Side-chain swaps in a minibinder against a GAF domain protein

The target is a GAF domain-containing protein from Gammaproteobacteria.

Target sequence: MSENIAAIYKKLHDEMQNKVAIKLFTIMVLDPIEVTAKRAFTSHPTEYPTSGSKPTLVNRWSAQVIDNKTTFIANTTEEFADVFGDWKLINQLGCSSAVNIPVLKNGIVIGTVNVLDIENYFTKERVELLEAIVQEHTPELQQAFSNSLVSN

Starting binder sequence: SKEEFIEQMIQITRTIAKKKTKIKEIEEKIEENGNGDDPEVIEEIVQLVLQIFRLQRLYPHLVRLLLQ

Predicted complex (target, then binder):
Amino acid sequence: MSENIAAIYKKLHDEMQNKVAIKLFTIMVLDPIEVTAKRAFTSHPTEYPTSGSKPTLVNRWSAQVIDNKTTFIANTTEEFADVFGDWKLINQLGCSSAVNIPVLKNGIVIGTVNVLDIENYFTKERVELLEAIVQEHTPELQQAFSNSLVSN
Amino acid sequence: SKEEFIEQMIQITRTIAKKKTKIKEIEEKIEENGNGDDPEVIEEIVQLVLQIFRLQRLYPHLVRLLLQ
Repeated sequence: MSENIAAIYKKLHDEMQNKVAIKLFTIMVLDPIEVTAKRAFTSHPTEYPTSGSKPTLVNRWSAQVIDNKTTFIANTTEEFADVFGDWKLINQLGCSSAVNIPVLKNGIVIGTVNVLDIENYFTKERVELLEAIVQEHTPELQQAFSNSLVSN
Repeated sequence: SKEEFIEQMIQITRTIAKKKTKIKEIEEKIEENGNGDDPEVIEEIVQLVLQIFRLQRLYPHLVRLLLQ
């Protein structure tokens, strides 16, 4: 089960890297009932280690991604600095753009797939491709996220 | 399943109650310590209230799923 979870995340990451090279990739698992989130997968475990559950902020980002179930796209640091408290670390890693793609189950966001790269990297075409990849993997992601919450 | 949606609504109700209790605890500490002007204390209360609103919006969605 936990070996299967790690393989699901790695499979998604590898497919995205094969089709769209990405500097920084993470997966957040959300508990919509406890209003918490944890990082379950990371391409940069030193800077962005996996974590236990922490409360999530209610702000314009979560209103868009969680409440409105809409992909967040920021192609400059100025576009995300007010909602990403870690923007300086993001810049130190060579990233100035970010996309957060919500994953849904029964109409409720249960996690996000997060990708970051250089300024202006996430064109409409790249975002649509990444969203399509997430959609293809959604059944596996739903299972992995549910199992992650039980072990929490 | 219908059982899952009922359990989720019960858990939402419990989580709301826990957050309301936390707000009351913060209010008591403000009365004891006089720190009601502290921006971090204010932000903690605001976040708890906003989280309750988010939880409350799940009820109509879960009821709709239950009654399908």

Every structure and effect described here was predicted, and none comes from a measurement.

The first mutant carried Arg54→Thr in the binder's second helix, and the modelled interaction got weaker. Arginine had lain against the target's Val58 and Ile66, hydrogen-bonded to Ser62 and formed a salt bridge with Asp67. Threonine only grazed Val58, probably because a short, neutral side chain cannot replace a long stem ending in a positive charge. The starting binder remained the best design so far.

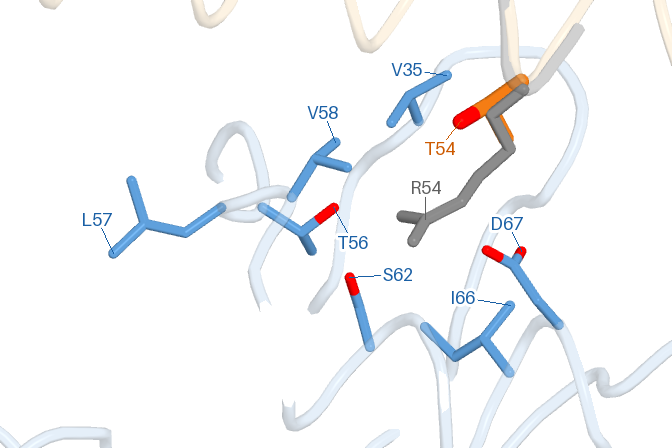
Arg54→Thr near the target's Val58, Ser62, Ile66 and Asp67, with the old side chain in gray, the new one in orange and target residues in blue. Here and below, any dashes link polar atoms that lie close in one sampled model; only those that persist from model to model count as bonds in the text.

Phe5→Lys, Gln8→Leu and Thr15→Ala, made together in the first helix, were inferior by the score. The binder lost the faint touch of Phe5 on the target's Asn106, and Leu8 met the target's Ile33 more loosely than glutamine had. Ala15 did settle against Ile33, and the binder's Lys19 gained a hydrogen bond to the backbone of the target's Glu34. The losses may have outweighed these gains, and the mutant was set aside.

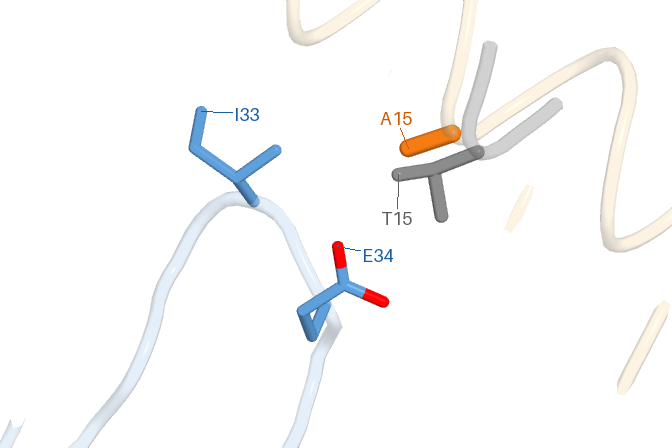
Thr15→Ala beside the target's Ile33 and Glu34.

With Gln51→Val, Leu55→Glu and Leu65→Met in the second helix, computed binding went down sharply. No reliable placement on the target was found, so the new contacts are unknown. Originally, Gln51 had touched the target's Val35 and hydrogen-bonded to the Thr56 backbone, Leu55 had covered Ile33 and Val35, and Leu65 had met Asn106. A negative charge facing nonpolar side chains makes Glu55 a plausible culprit, though it was not tested alone.

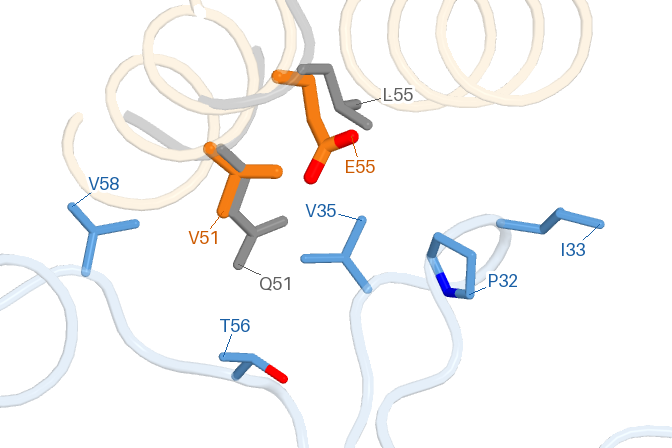
Gln51→Val and Leu55→Glu with the target's Ile33, Val35, Thr56 and Val58.

The combination of Gln47→Trp, Gln51→Arg and Leu65→Asp was predicted to diminish binding greatly. Its position on the target was also uncertain. The binder's Gln47 had rested on the target's Leu57 and Val58 and hydrogen-bonded to the Val58 backbone. A bulky tryptophan might not reproduce that fit, but the new charges at 51 and 65 could also have contributed.

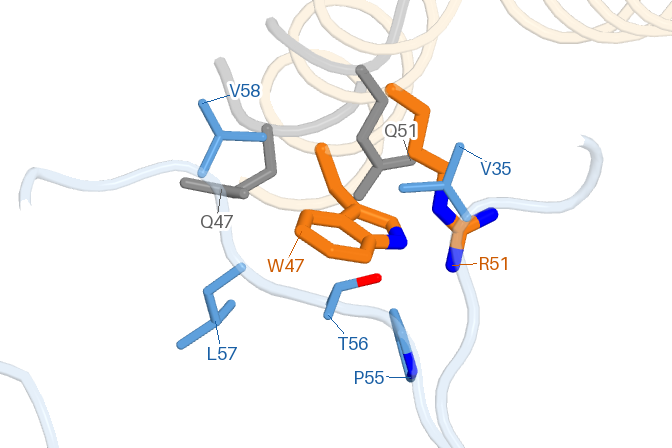
Gln47→Trp and Gln51→Arg near the target's Val35, Thr56, Leu57 and Val58.

Thr15→Arg, Leu50→Phe and Leu55→Phe made the modelled interaction much weaker and left the docking in doubt. In the starting binder, Thr15 had skimmed the target's Ile33 and Glu34, Leu50 had leaned on Val58, and Leu55 on Ile33 and Val35. Each replacement was larger, so crowding is a reasonable guess. The starting sequence was still the one to build on.

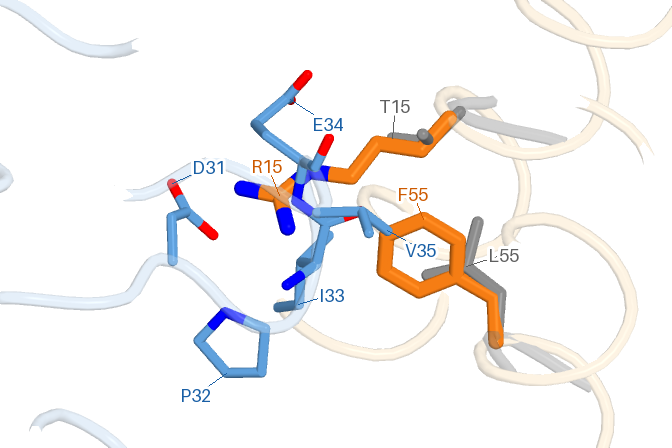
Leu55→Phe and Thr15→Arg near the target's Ile33, Glu34 and Val35, with the mutant laid onto the earlier design's pose.

Gln51→Met on its own was predicted to boost binding. Methionine kept the contact with the target's Val35 while giving up the hydrogen bond to the Thr56 backbone, so that bond was evidently dispensable. A flexible, nonpolar side chain of about glutamine's length may suit a neighbouring valine better than a polar amide does. This mutant became the best design so far.

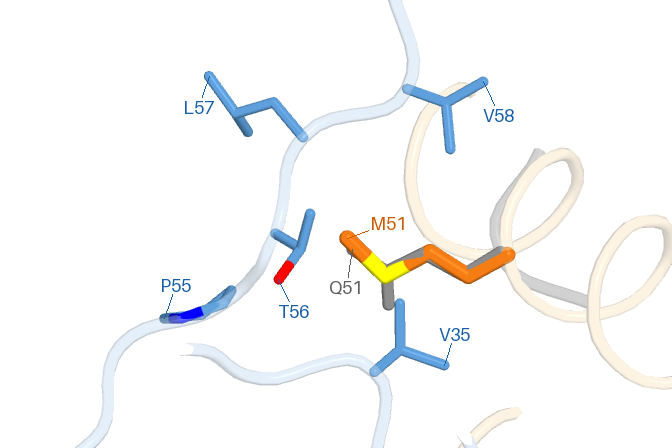
Gln51→Met beside the target's Val35 and Thr56.

Added to that design, Thr15→Gln, Leu50→Met and Leu55→His were far inferior by the score and were dropped. The mutant had no dependable binding position. In its parent, Thr15 had hydrogen-bonded to the backbone of the target's Ile33, while the leucines kept their contacts with Val58, Ile33 and Val35. A polar histidine ring may be a poor substitute for Leu55, though the three effects cannot be separated.

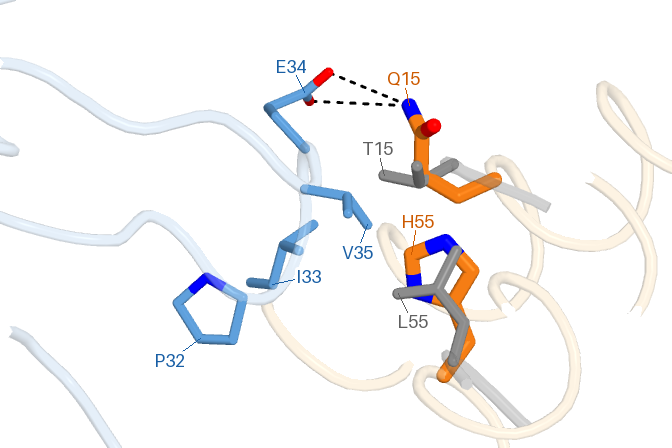
Leu55→His and Thr15→Gln near the target's Ile33, Glu34 and Val35.

When Gln8→Met, Gln11→Arg and Ile12→Thr were introduced in the first helix, computed binding went up. Gln11 had hardly reached the target's Ile33, whereas Arg11 lay along it and formed salt bridges with Asp31 and Glu34. Met8 preserved a contact with Ile33, and Thr12 touched it less than isoleucine had. Arginine's nonpolar stem and positive tip seem well matched to this mixed nonpolar and acidic patch, although the gain belonged to the group. All three swaps were carried forward.

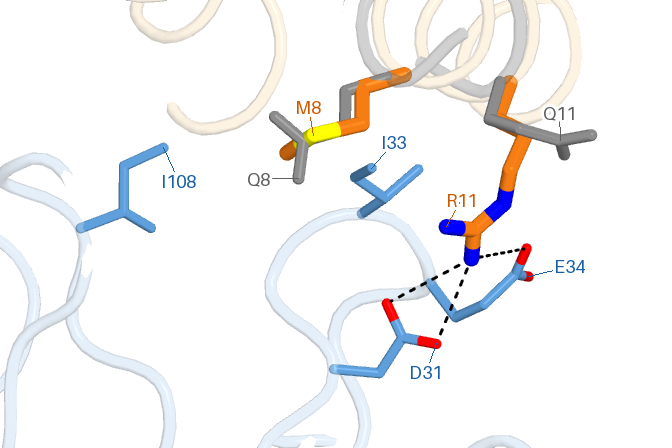
Gln11→Arg and Gln8→Met with the target's Asp31, Ile33 and Glu34.

The modelled interaction got stronger with Thr15→Ala, Lys22→Arg and Leu66→Ala. Binder positions 22 and 66 had no lasting contact with the target before or after, but Ala15 sat against Ile33, which threonine had only brushed. Nearby, the binder's Lys18 gained a salt bridge with the target's Glu34 and Lys19 a hydrogen bond to its backbone, while Arg54 lost a bond to the Ser62 backbone. A smaller residue at 15 may let the helix sit closer, yet the same swap had appeared in an earlier losing mutant, so its companions or background mattered. This became the best design so far.

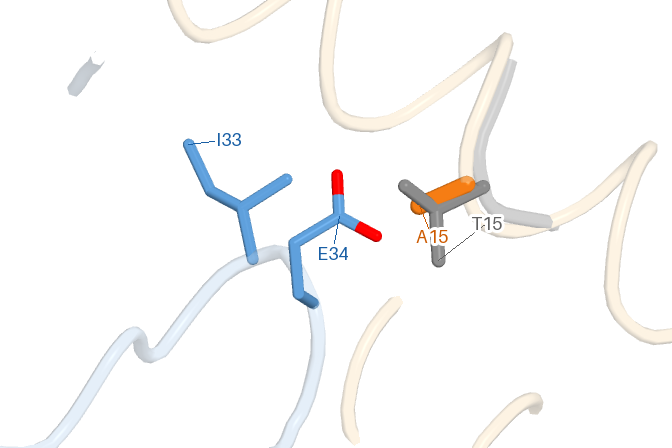
Thr15→Ala next to the target's Ile33 and Glu34.

Phe5→Glu, Arg54→Ile and Leu55→Lys sent computed binding steeply down, with no trustworthy arrangement of the complex. Phe5 had by now been resting on the target's Asn106. The mutant also removed the charge with which Arg54 paired with the target's Asp67, and put a charge where Leu55 had faced Ile33 and Val35. Any of these changes could have hurt, and none was kept.

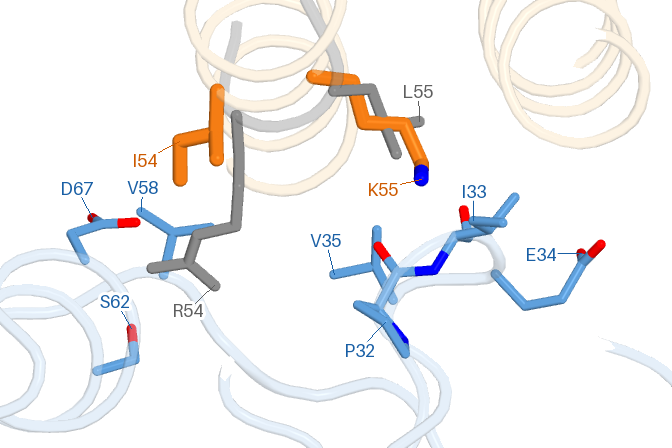
Arg54→Ile and Leu55→Lys near the target's Ile33, Val35, Ser62 and Asp67, with the mutant laid onto the earlier design's pose.

Leu55→Phe alone was predicted to diminish binding severely. This single swap was enough to make the binder's placement unreliable, so leucine stayed. Both side chains are nonpolar, which suggests that the site against the target's Ile33 and Val35 selects for shape as well. Branched leucine apparently fitted where a broad, rigid ring did not.

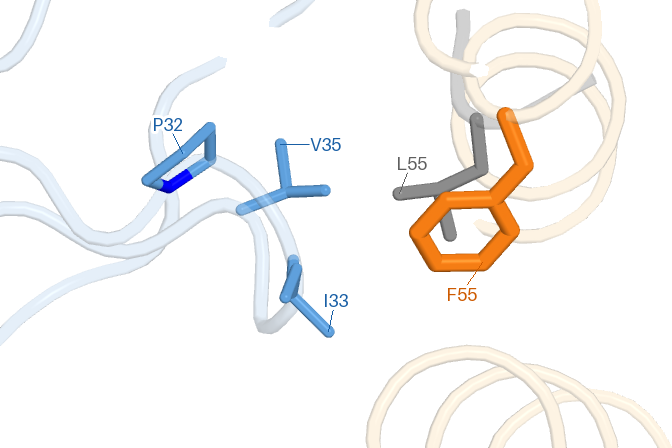
Leu55→Phe with the target's Pro32, Ile33 and Val35.

Another single swap, Gln47→Phe, proved far inferior by the score and was discarded. Phenylalanine could not make glutamine's hydrogen bond to the backbone of the target's Val58, and it only skimmed Leu57 and Val58. On the other helix, the binder's Lys18 lost its salt bridge with the target's Glu34, and Lys19 lost its hold on Glu34 and Val35. Such distant losses suggest that Gln47 helped to set the position of the whole binder.

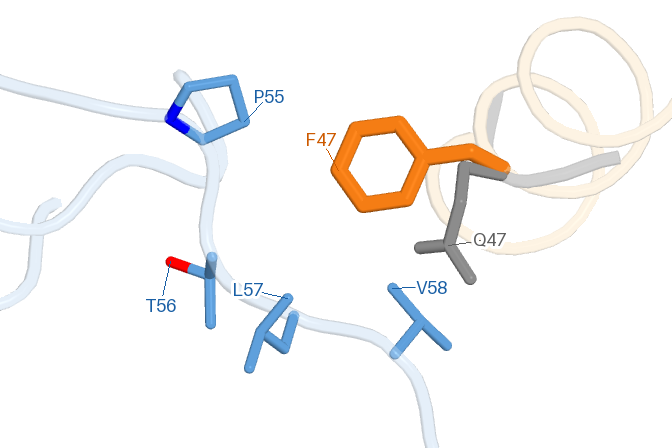
Gln47→Phe beside the target's Leu57 and Val58.

With Arg11→Tyr, Gln47→Phe and Met51→Phe together, the modelled interaction became much weaker. No convincing complex emerged, and the best design so far was unchanged. Rings had replaced the side chains serving the target's Asp31 and Glu34, its Val58 backbone and its Val35. Phe47 had already been costly alone, so this result said little about the other two swaps.

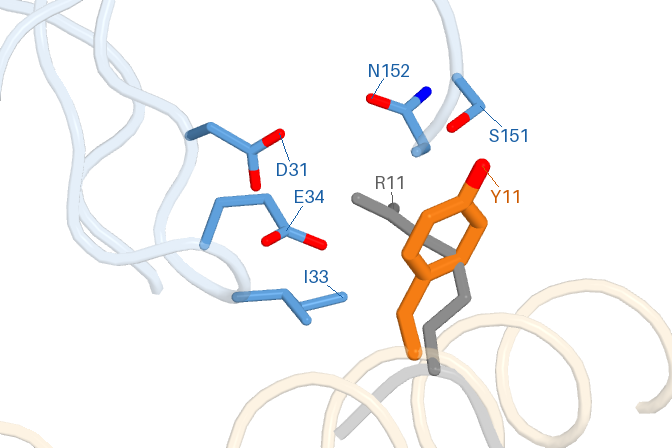
Arg11→Tyr near the target's Asp31, Ile33 and Glu34, with the mutant laid onto the earlier design's pose.

Computed binding also fell a long way with Leu50→Arg, Met51→Phe and Arg54→Phe, which were not retained. The docking was too uncertain to show new contacts. Leu50 and Met51 had provided nonpolar cover for the target's Val58 and Val35, and Phe54 could offer no polar bond to Ser62 or Asp67. If the arginine at 50 compensated for the charge lost at 54, it was not enough.

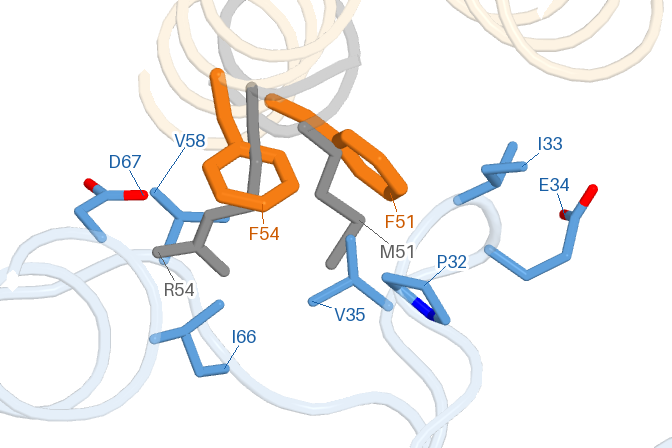
Arg54→Phe and Met51→Phe with the target's Val35, Val58, Ile66 and Asp67.

Taken by itself, Arg11→Tyr was predicted to diminish binding by a wide margin. Tyrosine still lay against the target's Ile33, but the salt bridges with Asp31 and Glu34 were gone. Nonpolar contact thus seemed insufficient here, pointing to a role for the positive charge beside the acidic residues. Arginine was kept.

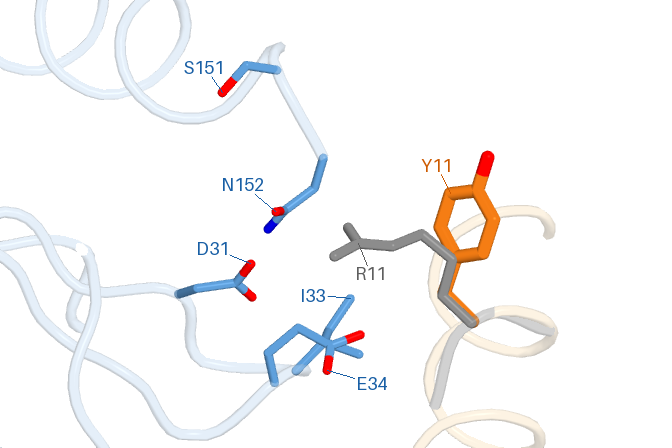
Arg11→Tyr beside the target's Asp31, Ile33 and Glu34.

The mutant with Lys18→Arg, Pro60→Ala and Leu67→Asn was superior by the score and was adopted. Arg18 maintained lysine's salt bridge with the target's Glu34, while binder positions 60 and 67 stayed clear of the target. The binder's Leu58 gained contacts with the target's Pro32 and Ile33, but Arg11 and Lys19 lost their bonds to Glu34. Replacing proline may have eased the second helix into a better fit, though the contacts do not settle which swap helped.

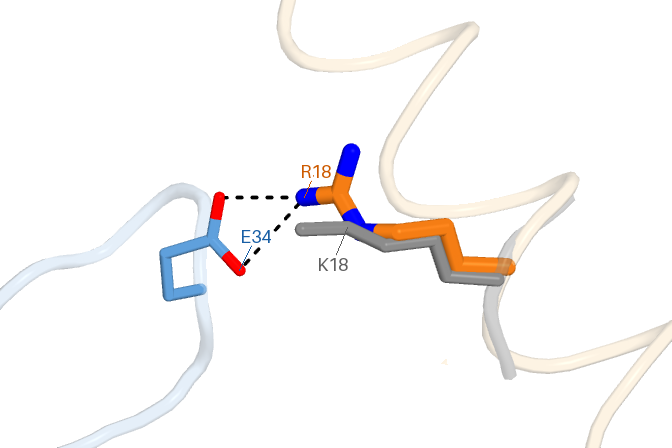
Lys18→Arg next to the target's Glu34.

That mutant was the best design overall, far superior to the start by the score and with a confidently predicted interface.

Final binder sequence: SKEEFIEMMIRTTRAIARKKTRIKEIEEKIEENGNGDDPEVIEEIVQLVLMIFRLQRLYAHLVRLANQ

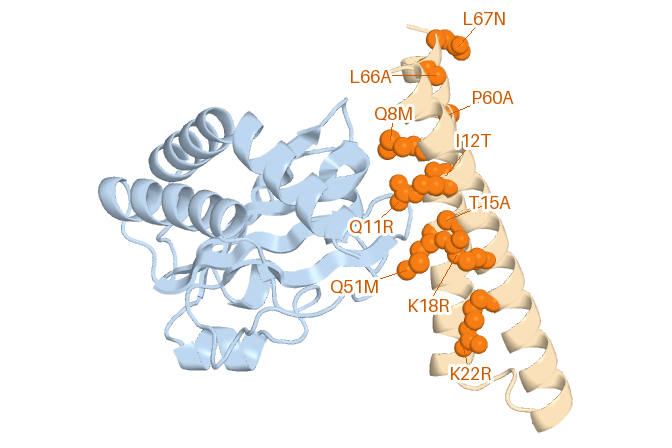
The whole final complex, with the target in pale blue, the binder in pale orange and the side chains that differ from the start as orange spheres.

The predictions favor a binder that covers the target's Ile33 and Val35 with small or aliphatic side chains, such as Met8, Ala15, Met51, Leu55 and Leu58. Beside that patch they favor positive residues. The binder's Arg18 paired with the target's Glu34, and Arg11 clearly outdid tyrosine, although its only steady contact in the final model was with Ile33.

On the neighbouring surface, the predictions favor Gln47 for its bond to the target's Val58 backbone, with Leu50 against the Val58 side chain. They also favor the long, charged Arg54, which spanned the target's Val58, Ser62, Ile66 and Asp67 and shared Asp67 with the binder's Arg57. The binder's Phe5, His61 and Leu65 met the target's Asn106, but none was tested alone.

The clearest things to avoid, by these predictions, are phenylalanine at binder positions 47 and 55, tyrosine at 11 and a short, neutral residue such as threonine at 54. Polar or charged residues at 55 also look unfavorable, though they appeared only alongside other swaps.